Biochemist: The target is a transposase family protein from an Acholeplasmataceae bacterium: MEELVRKLFGGTAYLAHWFEREELVLELESVQKEAECPHCKQKSSRVHSRYKRKFADLPIKGHPTRVILHCRKFFCDNPSCNHKAFTESFDFIKPMESKTERLISEVLKVSGNNSSRKAKAILEEEGIKISKATICNLKNKNC

The starting design is a 70-residue minibinder: QQSERREKIYKAIDKILDKLSKKGFSSESLEEILKSLERLRSMGSEVFGGEDDEFDIMFDLLKRLIKEKQ

Computed backbone of the complex, before any changes:
């Protein structure tokens, strides 16, 4: 489990998994030693605060999958930068998103060849619970 | 014994992961990995009888990781 998670969710470590009804919950923690400020690009290892991110990933064995990621904000120590703190970044999810990049890619792939109604039905059969409104918003956002 | 057969499955997963991390990934390497994945599925069915949620999760994650390397 640990090695697979480390490869699929870079910069994280596996803590636990369990089921809540039909949903697989995967709990991870960040193990990144430092983070890069998105504004000035300087690295920091000074932890400002800790918080949890919750987001959806692609289904595992047909189960809807929710990730709970323990992550951190870091101080920006660059005196030339106007930002005091920033959230660490990960390759598998963009800032402030509720879905992984691979989940968004799958939604866009299915919706690119289908109406939003049909795309919703196909995605639900795959184990992806998503509204037609969300499909439309993702299509508009990624145009 | 059950613990020995489980260990064999974990070693097989690690071997596939090692092949996936090598530079110079080729179509021949992919074919070899897919054959290893098929053998792993058979081992899992034989050891767990298709009723082990942890194996099924690991197997599906491994398939996803292989797909991302294509």
């Amino acid at each position: 489990m640990e090695e697979l998670v480390r490869k699929l969710f870079g910069g994280t470590a596996y803590l636990a998994h369990w089921f809540e009804r039909e949903e697989l919950v995967l709990e991870l923690e960040s193990v990144q030693k430092e983070a890069e400020c998105p504004h000035c690009k300087q690295k920091s290892s000074r932890v400002h605060s800790r918080y949890k991110r919750k987001f959806a990933d692609l289904p595992i064995k047909g189960h809807p999958t929710r990730v709970i990621l323990h992550c951190r904000k870091f101080f920006c120590d660059n005196p030339s930068c106007n930002h005091k703190a920033f959230t660490e970044s990960f390759d598998f999810i963009k800032p402030m998103e509720s879905k992984t990049e691979r989940l968004i890619s799958e939604v866009l792939k299915v919706s690119g060849n289908n109406s939003s109604r049909k795309a919703k039905a196909i995605l639900e059969e795959e184990g992806i619970k998503i509204s037609k409104a969300t499909i439309c918003n993702l299509k508009n956002k990624n145009c | 014994q059950q613990s020995e057969r489980r260990e064999k499955i974990y070693k097989a997963i690690d071997k596939i992961l090692d092949k996936l991390s090598k530079k110079g990934f080729s179509s021949e390497s992919l074919e070899e990995i897919l054959k290893s994945l098929e053998r792993l599925r058979s081992m899992g069915s034989e050891v767990f009888g298709g009723e082990d949620d942890e194996f099924d999760i690991m197997f599906d994650l491994l398939k996803r990781l292989i797909k991302e390397k294509q």

Structural biologist: Every structure and binding outcome we discuss is a computer prediction, not a measurement.

Biochemist: The first step mutates the binder with Leu17→Val/Asp56→Ile/Ile57→Lys/Asp60→Asn. What happens?

Structural biologist: It is a far poorer predicted binder, with no reliable placement on the target. In the starting design, Leu17 touches the target's Glu3, Leu4 and Lys7, Asp56 forms a salt bridge with its Lys61, and Asp60 hydrogen-bonds to that lysine's backbone. Binder Ile57 lies against target residues including Phe19, Leu24 and Ile60. A charge in that greasy spot is a plausible problem, though the mutations can't be judged separately. The starting design remains the template, our best so far.

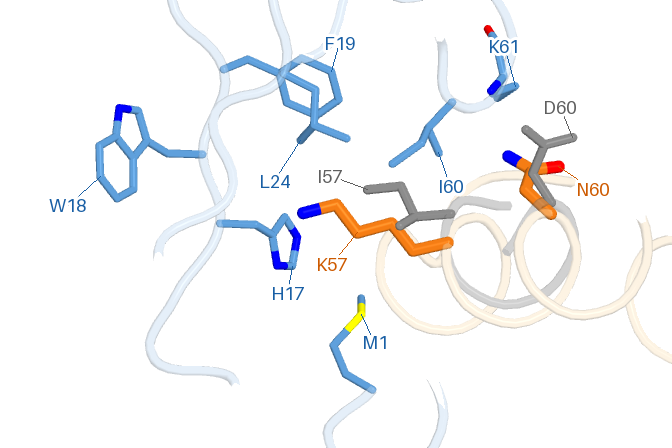
Ile57→Lys/Asp60→Asn laid onto the earlier pose near target Phe19, Leu24, Ile60 and Lys61, with old side chains gray, new ones orange and target residues blue. Dashes in these pictures mark polar contacts in a single prediction; only those that persist from model to model count as bonds in the text.

Biochemist: What about Leu61→Met, in the binder's third helix?

Structural biologist: That is expected to enhance affinity, and it becomes the template. Leucine contacts the target's Leu4, Leu8 and Ile60. Methionine keeps those and also reaches target Met1 and Leu26, while the binder's Ile13 now meets Leu4. A longer, more flexible side chain probably fills this hydrophobic hollow more completely.

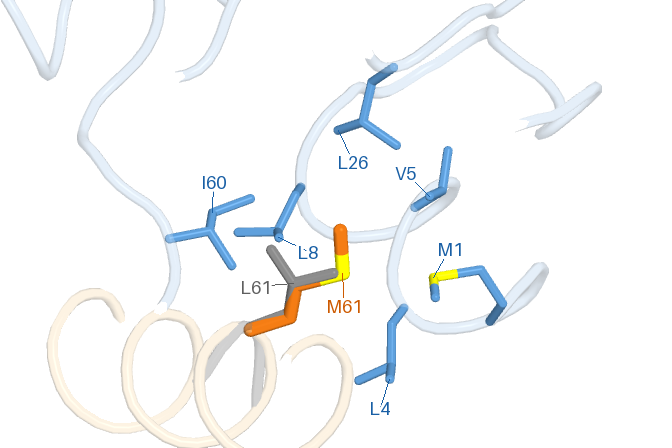
Leu61→Met among target Met1, Leu4, Leu8, Leu26 and Ile60.

Biochemist: How does Ile13→Trp/Leu17→Phe/Asp60→Leu fare?

Structural biologist: It underperforms badly in silico and gets no trustworthy pose, so it is dropped. Ile13 and Leu17, on the binder's first helix, both rest against the target's Leu4, where aromatic rings may be too bulky. Leucine at 60 also cannot make aspartate's hydrogen bond to the target backbone.

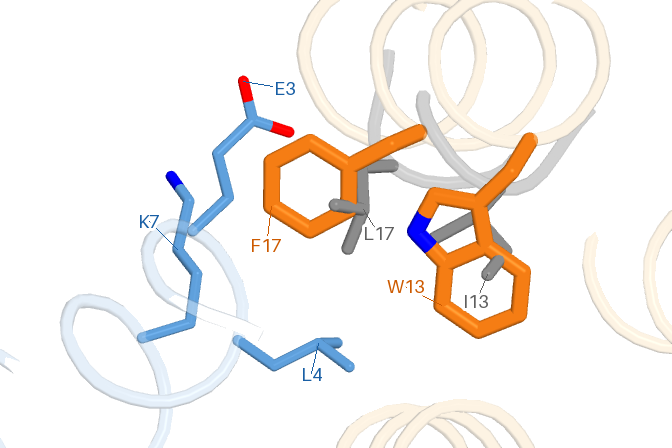
Leu17→Phe/Ile13→Trp beside target Glu3, Leu4 and Lys7.

Biochemist: And Glu54→Pro/Arg64→Glu/Leu65→Pro?

Structural biologist: Predicted affinity falls sharply, with no dependable complex, and the template stays. Binder Glu54 only grazes the target's Met1, but Leu65 contacts its Lys7 and Leu8. Arg64 pairs with target Asp57 and hydrogen-bonds to the backbone of Leu58 and Pro59. Glutamate would put a negative charge near that aspartate, and the prolines, lacking a backbone NH, probably disrupt the binder's main contact helix.

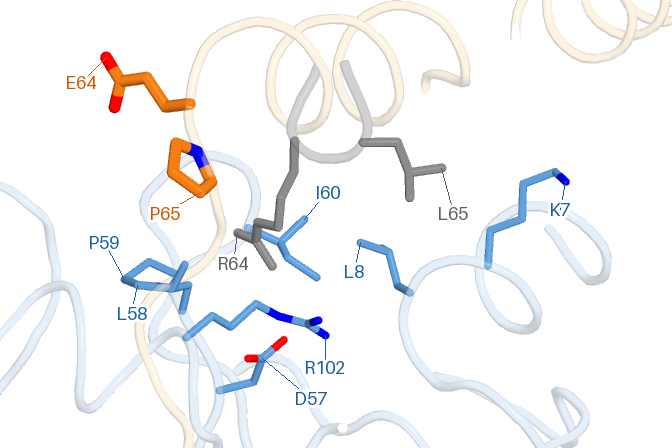
Arg64→Glu/Leu65→Pro laid onto the earlier pose near target Lys7, Leu8, Asp57 and Leu58.

Biochemist: Suppose the step is Leu62→Phe/Arg64→Lys/Glu68→Ile.

Structural biologist: The result is a much poorer predicted binder that cannot be placed with confidence, and we set it aside. Phenylalanine adds bulk where the binder's Leu62 meets the target's Leu4. Lysine keeps arginine's charge but has less hydrogen-bonding reach, and isoleucine removes Glu68's salt bridge to target Arg102. Any of these could contribute.

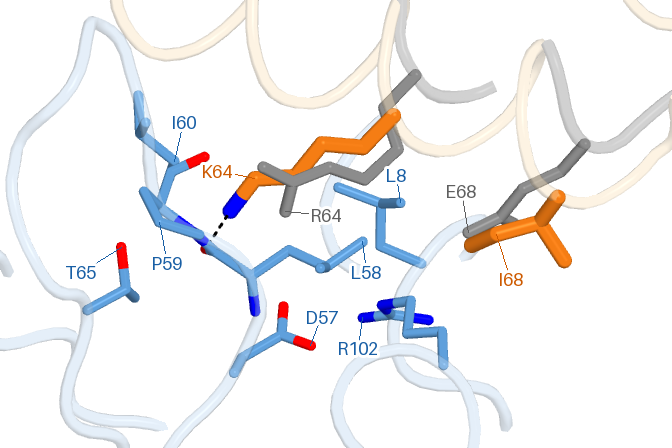
Arg64→Lys/Glu68→Ile near target Asp57, Leu58, Pro59 and Arg102.

Biochemist: What does Leu34→Thr/Ser42→Arg/Leu65→Ile do?

Structural biologist: It outperforms the template in silico and replaces it. Binder positions 34 and 42, on the second helix, make no lasting target contact before or after. Ile65 keeps leucine's contacts with the target's Lys7 and Leu8 and adds Leu4, and binder Met61 gains target Val5. Meanwhile, binder Leu17 loses Lys7, Ile57 loses Met1, and Arg64 loses its salt bridge. Isoleucine's branching may suit this surface, but the distant mutations could matter too.

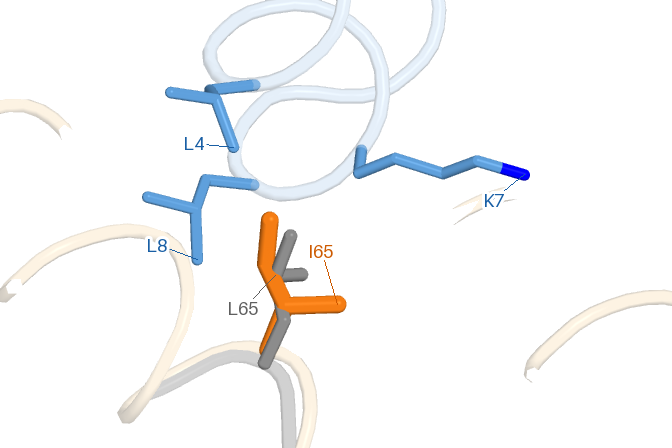
Leu65→Ile against target Leu4, Lys7 and Leu8.

Biochemist: How about Arg64→Ile/Ile65→Val/Glu68→Tyr?

Structural biologist: Predicted affinity is about unchanged, so the template stands. Ile64 still touches the target's Leu8 and Leu58 but gives up the backbone hydrogen bonds, and the smaller Val65 no longer reaches Leu4. Tyr68 trades the salt bridge for contact with target Leu58 and Arg102 and a hydrogen bond to Glu106. Binder Lys67 also pairs with Glu106, though it comes near the like-charged Lys109. Gains and losses seem to cancel.

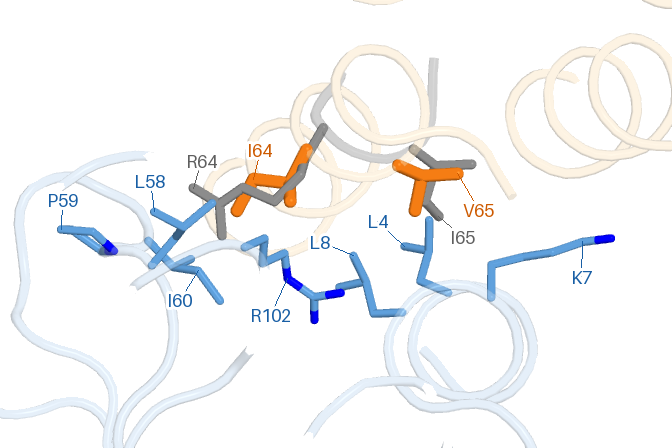
Arg64→Ile/Ile65→Val near target Leu4, Lys7, Leu8 and Leu58.

Biochemist: What comes of Leu62→Trp alone?

Structural biologist: It is expected to reduce affinity greatly, leaving no credible pose, and is discarded. The binder's Leu62 touches only the target's Leu4, yet this mutation is enough to upset the prediction. I infer that a large ring doesn't fit, either against the target or within the binder's own fold.

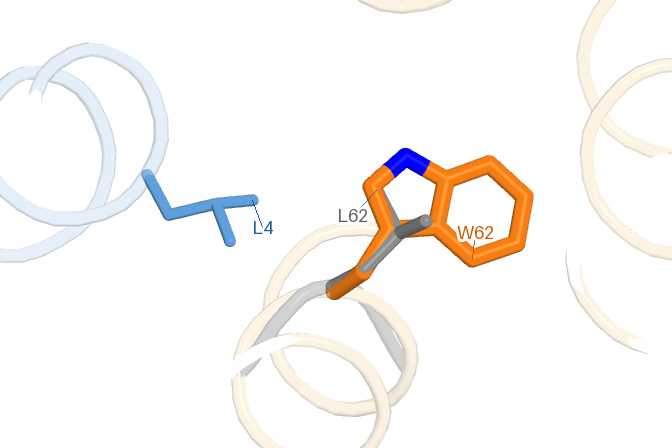
Leu62→Trp next to target Leu4.

Biochemist: Take Ile13→Trp/Asp14→Lys/Met58→Leu/Glu68→Tyr.

Structural biologist: This variant underperforms heavily in silico, with no settled position, and isn't kept. In the template, binder Ile13 contacts the target's Leu4, Asp14 brushes Glu3, Met58 meets Met1 and Leu4, and Glu68 pairs with Arg102. Tyr68 was tolerated in another combination, whereas both variants with Trp13 have lost their pose. That makes tryptophan a suspect, though it hasn't been isolated.

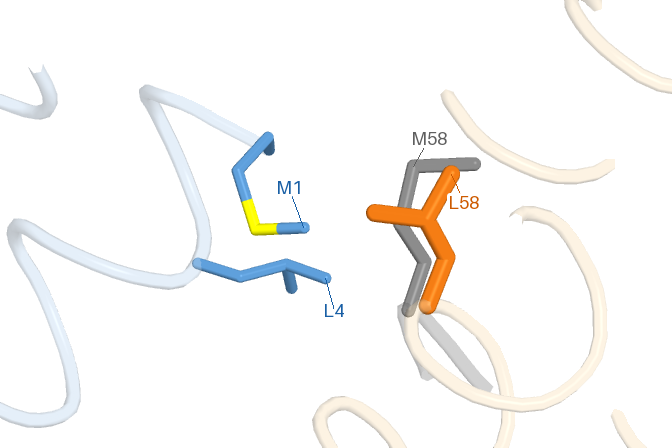
Met58→Leu beside target Met1 and Leu4.

Biochemist: What if Asp60→Leu is made by itself?

Structural biologist: It is a poorer predicted binder, so the aspartate stays. Leucine still lies against the target's Ile60 and Lys61, but the hydrogen bond to the Lys61 backbone is gone, and binder Met61 loses target Val5. An exposed backbone NH benefits from an acceptor, and hydrophobic contact apparently doesn't compensate.

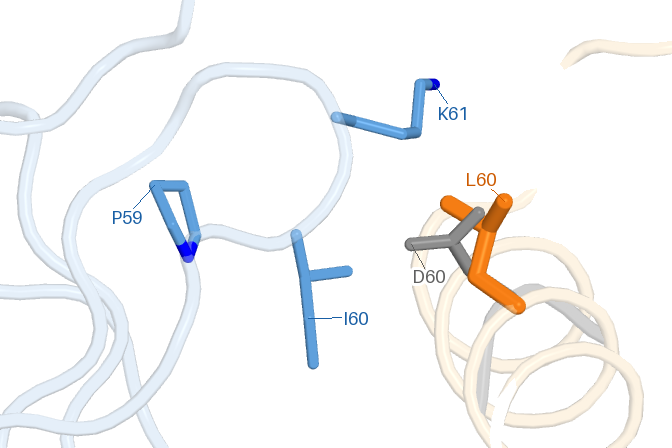
Asp60→Leu by target Pro59, Ile60 and Lys61.

Biochemist: And the step Asp56→Glu/Ile57→Phe/Leu62→Glu/Ile65→Lys?

Structural biologist: A steep drop in affinity is expected, and no convincing complex emerges, so the template is retained. Glutamate at 56 keeps the charge that pairs with the target's Lys61, while phenylalanine at 57 may crowd its Phe19 and Leu24. More suspect are the charges at binder positions 62 and 65, which replace hydrophobic side chains touching target Leu4. Lys65 would also sit near the target's own Lys7.

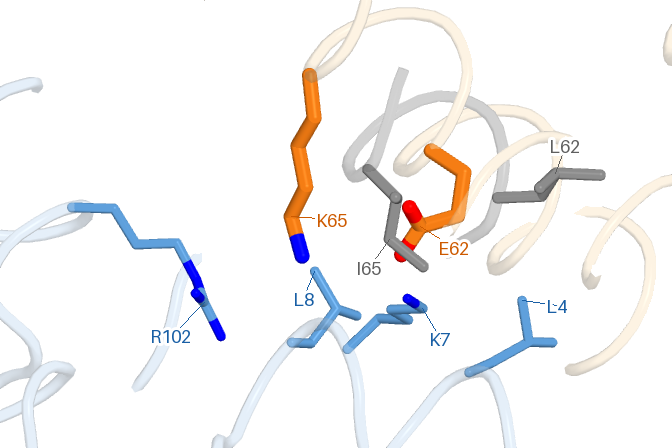
Ile65→Lys/Leu62→Glu laid onto the earlier pose near target Leu4, Lys7 and Leu8.

Biochemist: Where does Arg5→Asn/Arg41→Glu/Asp53→Gln/Arg64→Met leave us?

Structural biologist: With a better predicted binder, which becomes the template. Binder positions 5 and 41 have no stable target contact either way, but Gln53 newly reaches the target's Phe19. Met64 gives up arginine's backbone hydrogen bonds, keeps target Leu8 and Leu58, and adds Arg102. Binder Glu68 now nestles against Arg102 too, although Ile13 loses Leu4 and Lys67 approaches the target's Lys109. A neutral chain may suit a spot between leucines and an arginine, but the credit belongs to the whole set.

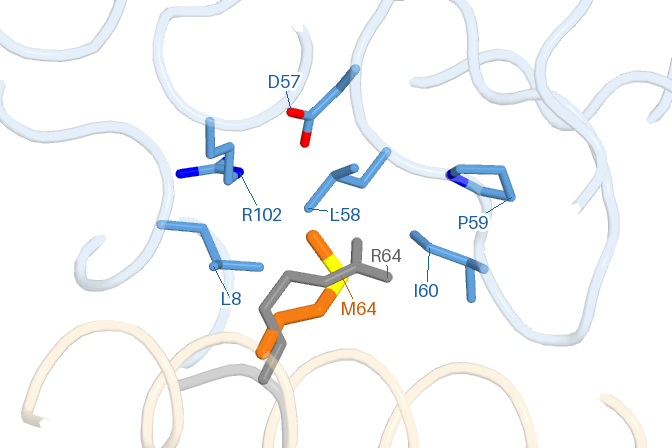
Arg64→Met near target Leu8, Leu58 and Arg102.

Biochemist: What is the effect of Met61→His?

Structural biologist: It underperforms by a wide margin in silico, with no reliable binding mode, and methionine is kept. The binder's Met61 is surrounded by the target's Met1, Leu4, Val5, Leu8 and Ile60. Histidine's rigid, polar ring would probably be buried there without hydrogen-bond partners, which fits the nonpolar leucine and methionine both being accepted.

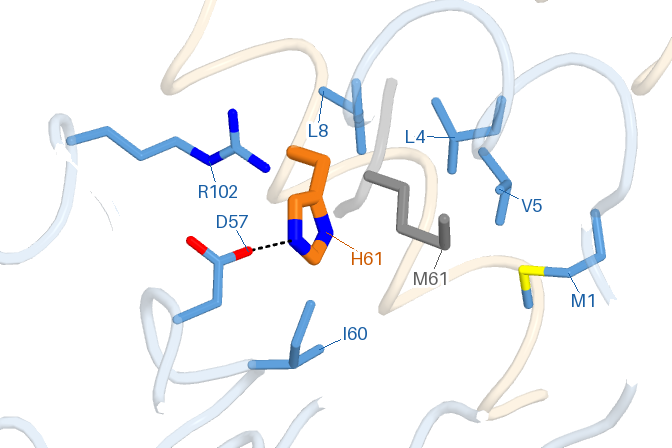
Met61→His among target Met1, Leu4, Val5, Leu8 and Ile60.

Biochemist: How does Ile9→Val/Phe25→Leu/Val47→Leu turn out?

Structural biologist: It is expected to enhance affinity and takes over as the template. These binder positions lie in the first helix, a loop and the second helix, and none holds a contact with the target before or after. Binder Leu17 regains the target's Lys7. The helices may settle differently, but the contacts don't really explain the gain.

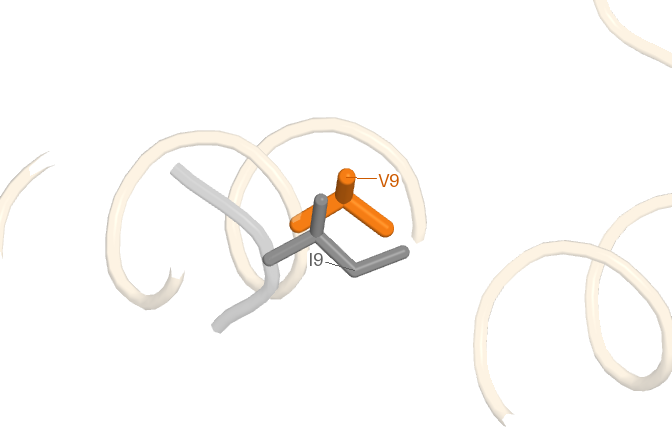
Ile9→Val, with no target residue close enough to draw.

Biochemist: And Gln1→Ser, at the binder's N-terminus?

Structural biologist: It performs about the same in silico and isn't adopted. Neither side chain engages the target. Binder Ile13 regains the target's Leu4, while Leu17 loses Lys7 and Ser21 loses a hydrogen bond to that lysine. These first-helix contacts seem able to shift at little cost.

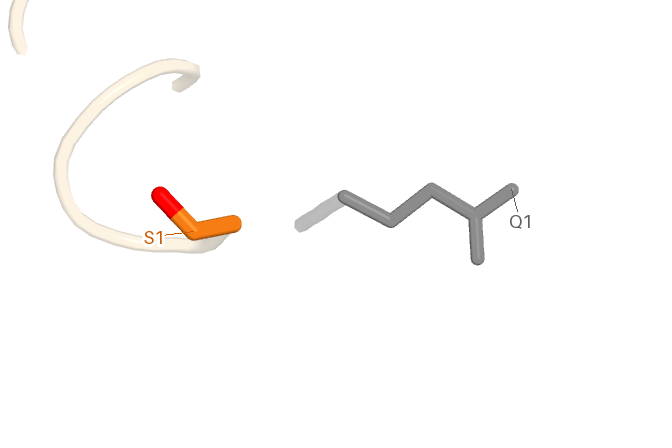
Gln1→Ser, with no target residue near enough to show.

Biochemist: What about Glu54→Ser?

Structural biologist: That is expected to reduce affinity, so glutamate stays. In the current template, binder Glu54 hydrogen-bonds to the target's His17. Serine, probably too short to bridge the gap, makes no lasting contact, and binder Met61 also loses target Ile60.

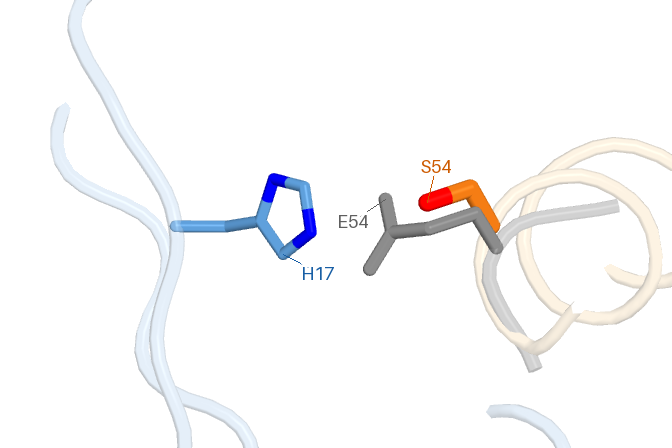
Glu54→Ser near target His17.

Biochemist: What does Ser29→Asp do?

Structural biologist: The prediction is essentially level with the template, which we keep. This second-helix position in the binder stays clear of the target with either residue, so the new charge presumably has nothing there to attract or repel.

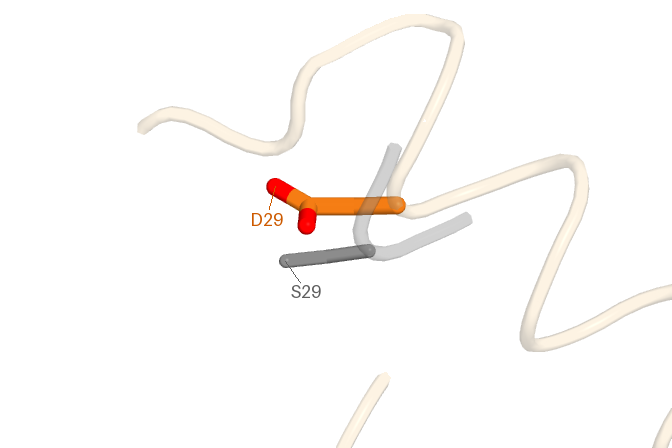
Ser29→Asp, with no target residue within drawing range.

Biochemist: How does Ser21→Lys/Asp60→Tyr/Glu68→Gln compare?

Structural biologist: It is a poorer predicted binder and isn't carried forward. Binder Lys21 only skims the target's Glu3 and Lys7, losing serine's hydrogen bond. Tyr60 keeps contact with target Ile60 and Lys61 but, like leucine, lacks the backbone hydrogen bond. Neutral Gln68 gives up the salt bridge to target Arg102. Binder Asp56 regains its salt bridge with Lys61, apparently without offsetting those losses.

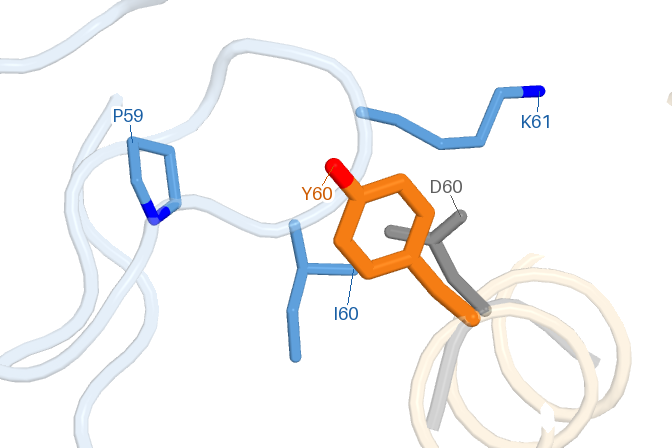
Asp60→Tyr by target Pro59, Ile60 and Lys61.

Biochemist: And Glu54→Arg/Met58→Leu/Met64→Leu/Ile65→Glu?

Structural biologist: It underperforms severely in silico, with no dependable pose, and the template holds. Arg54 replaces the binder's hydrogen-bond partner for target His17, and Glu65 puts a charge where isoleucine covered target Leu4 and Leu8. The leucines look milder, though their branching could alter the fit of Met58 against Leu4 and of Met64 against Leu8 and Leu58. Their effects can't be separated.

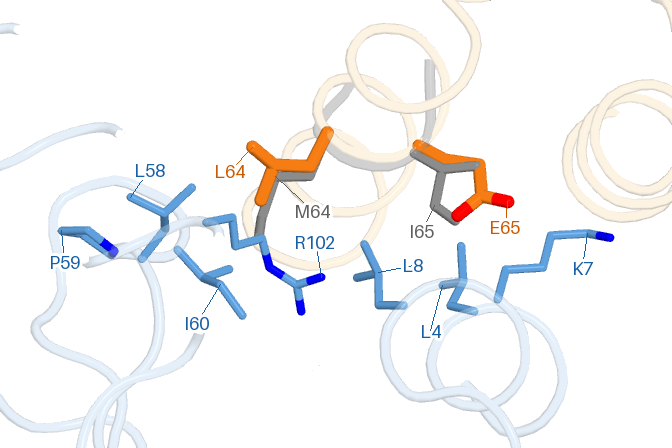
Met64→Leu/Ile65→Glu laid onto the earlier pose near target Leu4, Lys7, Leu8 and Leu58.

Biochemist: Which design is best overall?

Structural biologist: The template carrying Arg5→Asn/Ile9→Val/Phe25→Leu/Leu34→Thr/Arg41→Glu/Ser42→Arg/Val47→Leu/Asp53→Gln/Leu61→Met/Arg64→Met/Leu65→Ile. It is a far better predicted binder than the starting design, with a confidently modelled interface: QQSENREKVYKAIDKILDKLSKKGLSSESLEEITKSLERLERMGSELFGGEDQEFDIMFDMLKMIIKEKQ

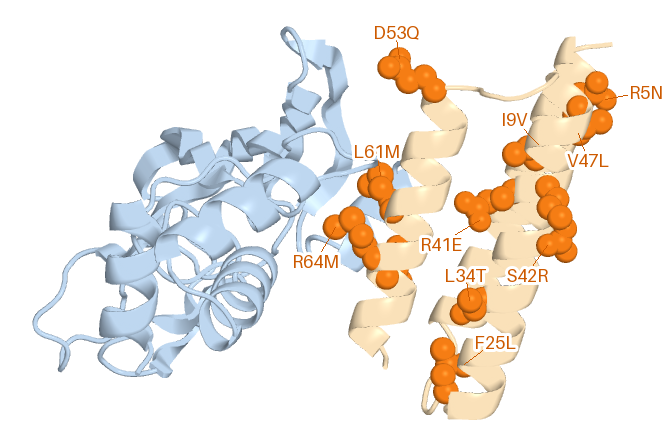
The whole final complex, target pale blue and binder pale orange, with side chains that differ from the start as orange spheres.

Biochemist: So what does this target want from a binder?

Structural biologist: The predictions favor a helix that lays nonpolar side chains across the target's Leu4, Leu8, Phe19, Leu24, Leu58 and Ile60. Binder position 61 is central, and flexible methionine does best of the residues tried there. Around it sit Ile57, Met58, Leu62, Met64 and Ile65, with Leu17 helping from the first helix, although Met64 and Ile65 arrived only in combinations.

At the rim, the predictions favor polar groups with specific partners: binder Asp60 for the target's Lys61 backbone and Glu54 for its His17, each supported by a single mutation. Glu68 pairs with target Arg102, though tyrosine appears tolerable in one combination.

The clearest things to avoid are histidine at binder position 61, tryptophan at 62, and losing the hydrogen bonds at 54 and 60. With less certainty, because they came in groups, the predictions also disfavor charges at 57, 62 and 65, aromatic bulk at 13 and 17, and prolines in the contact helix.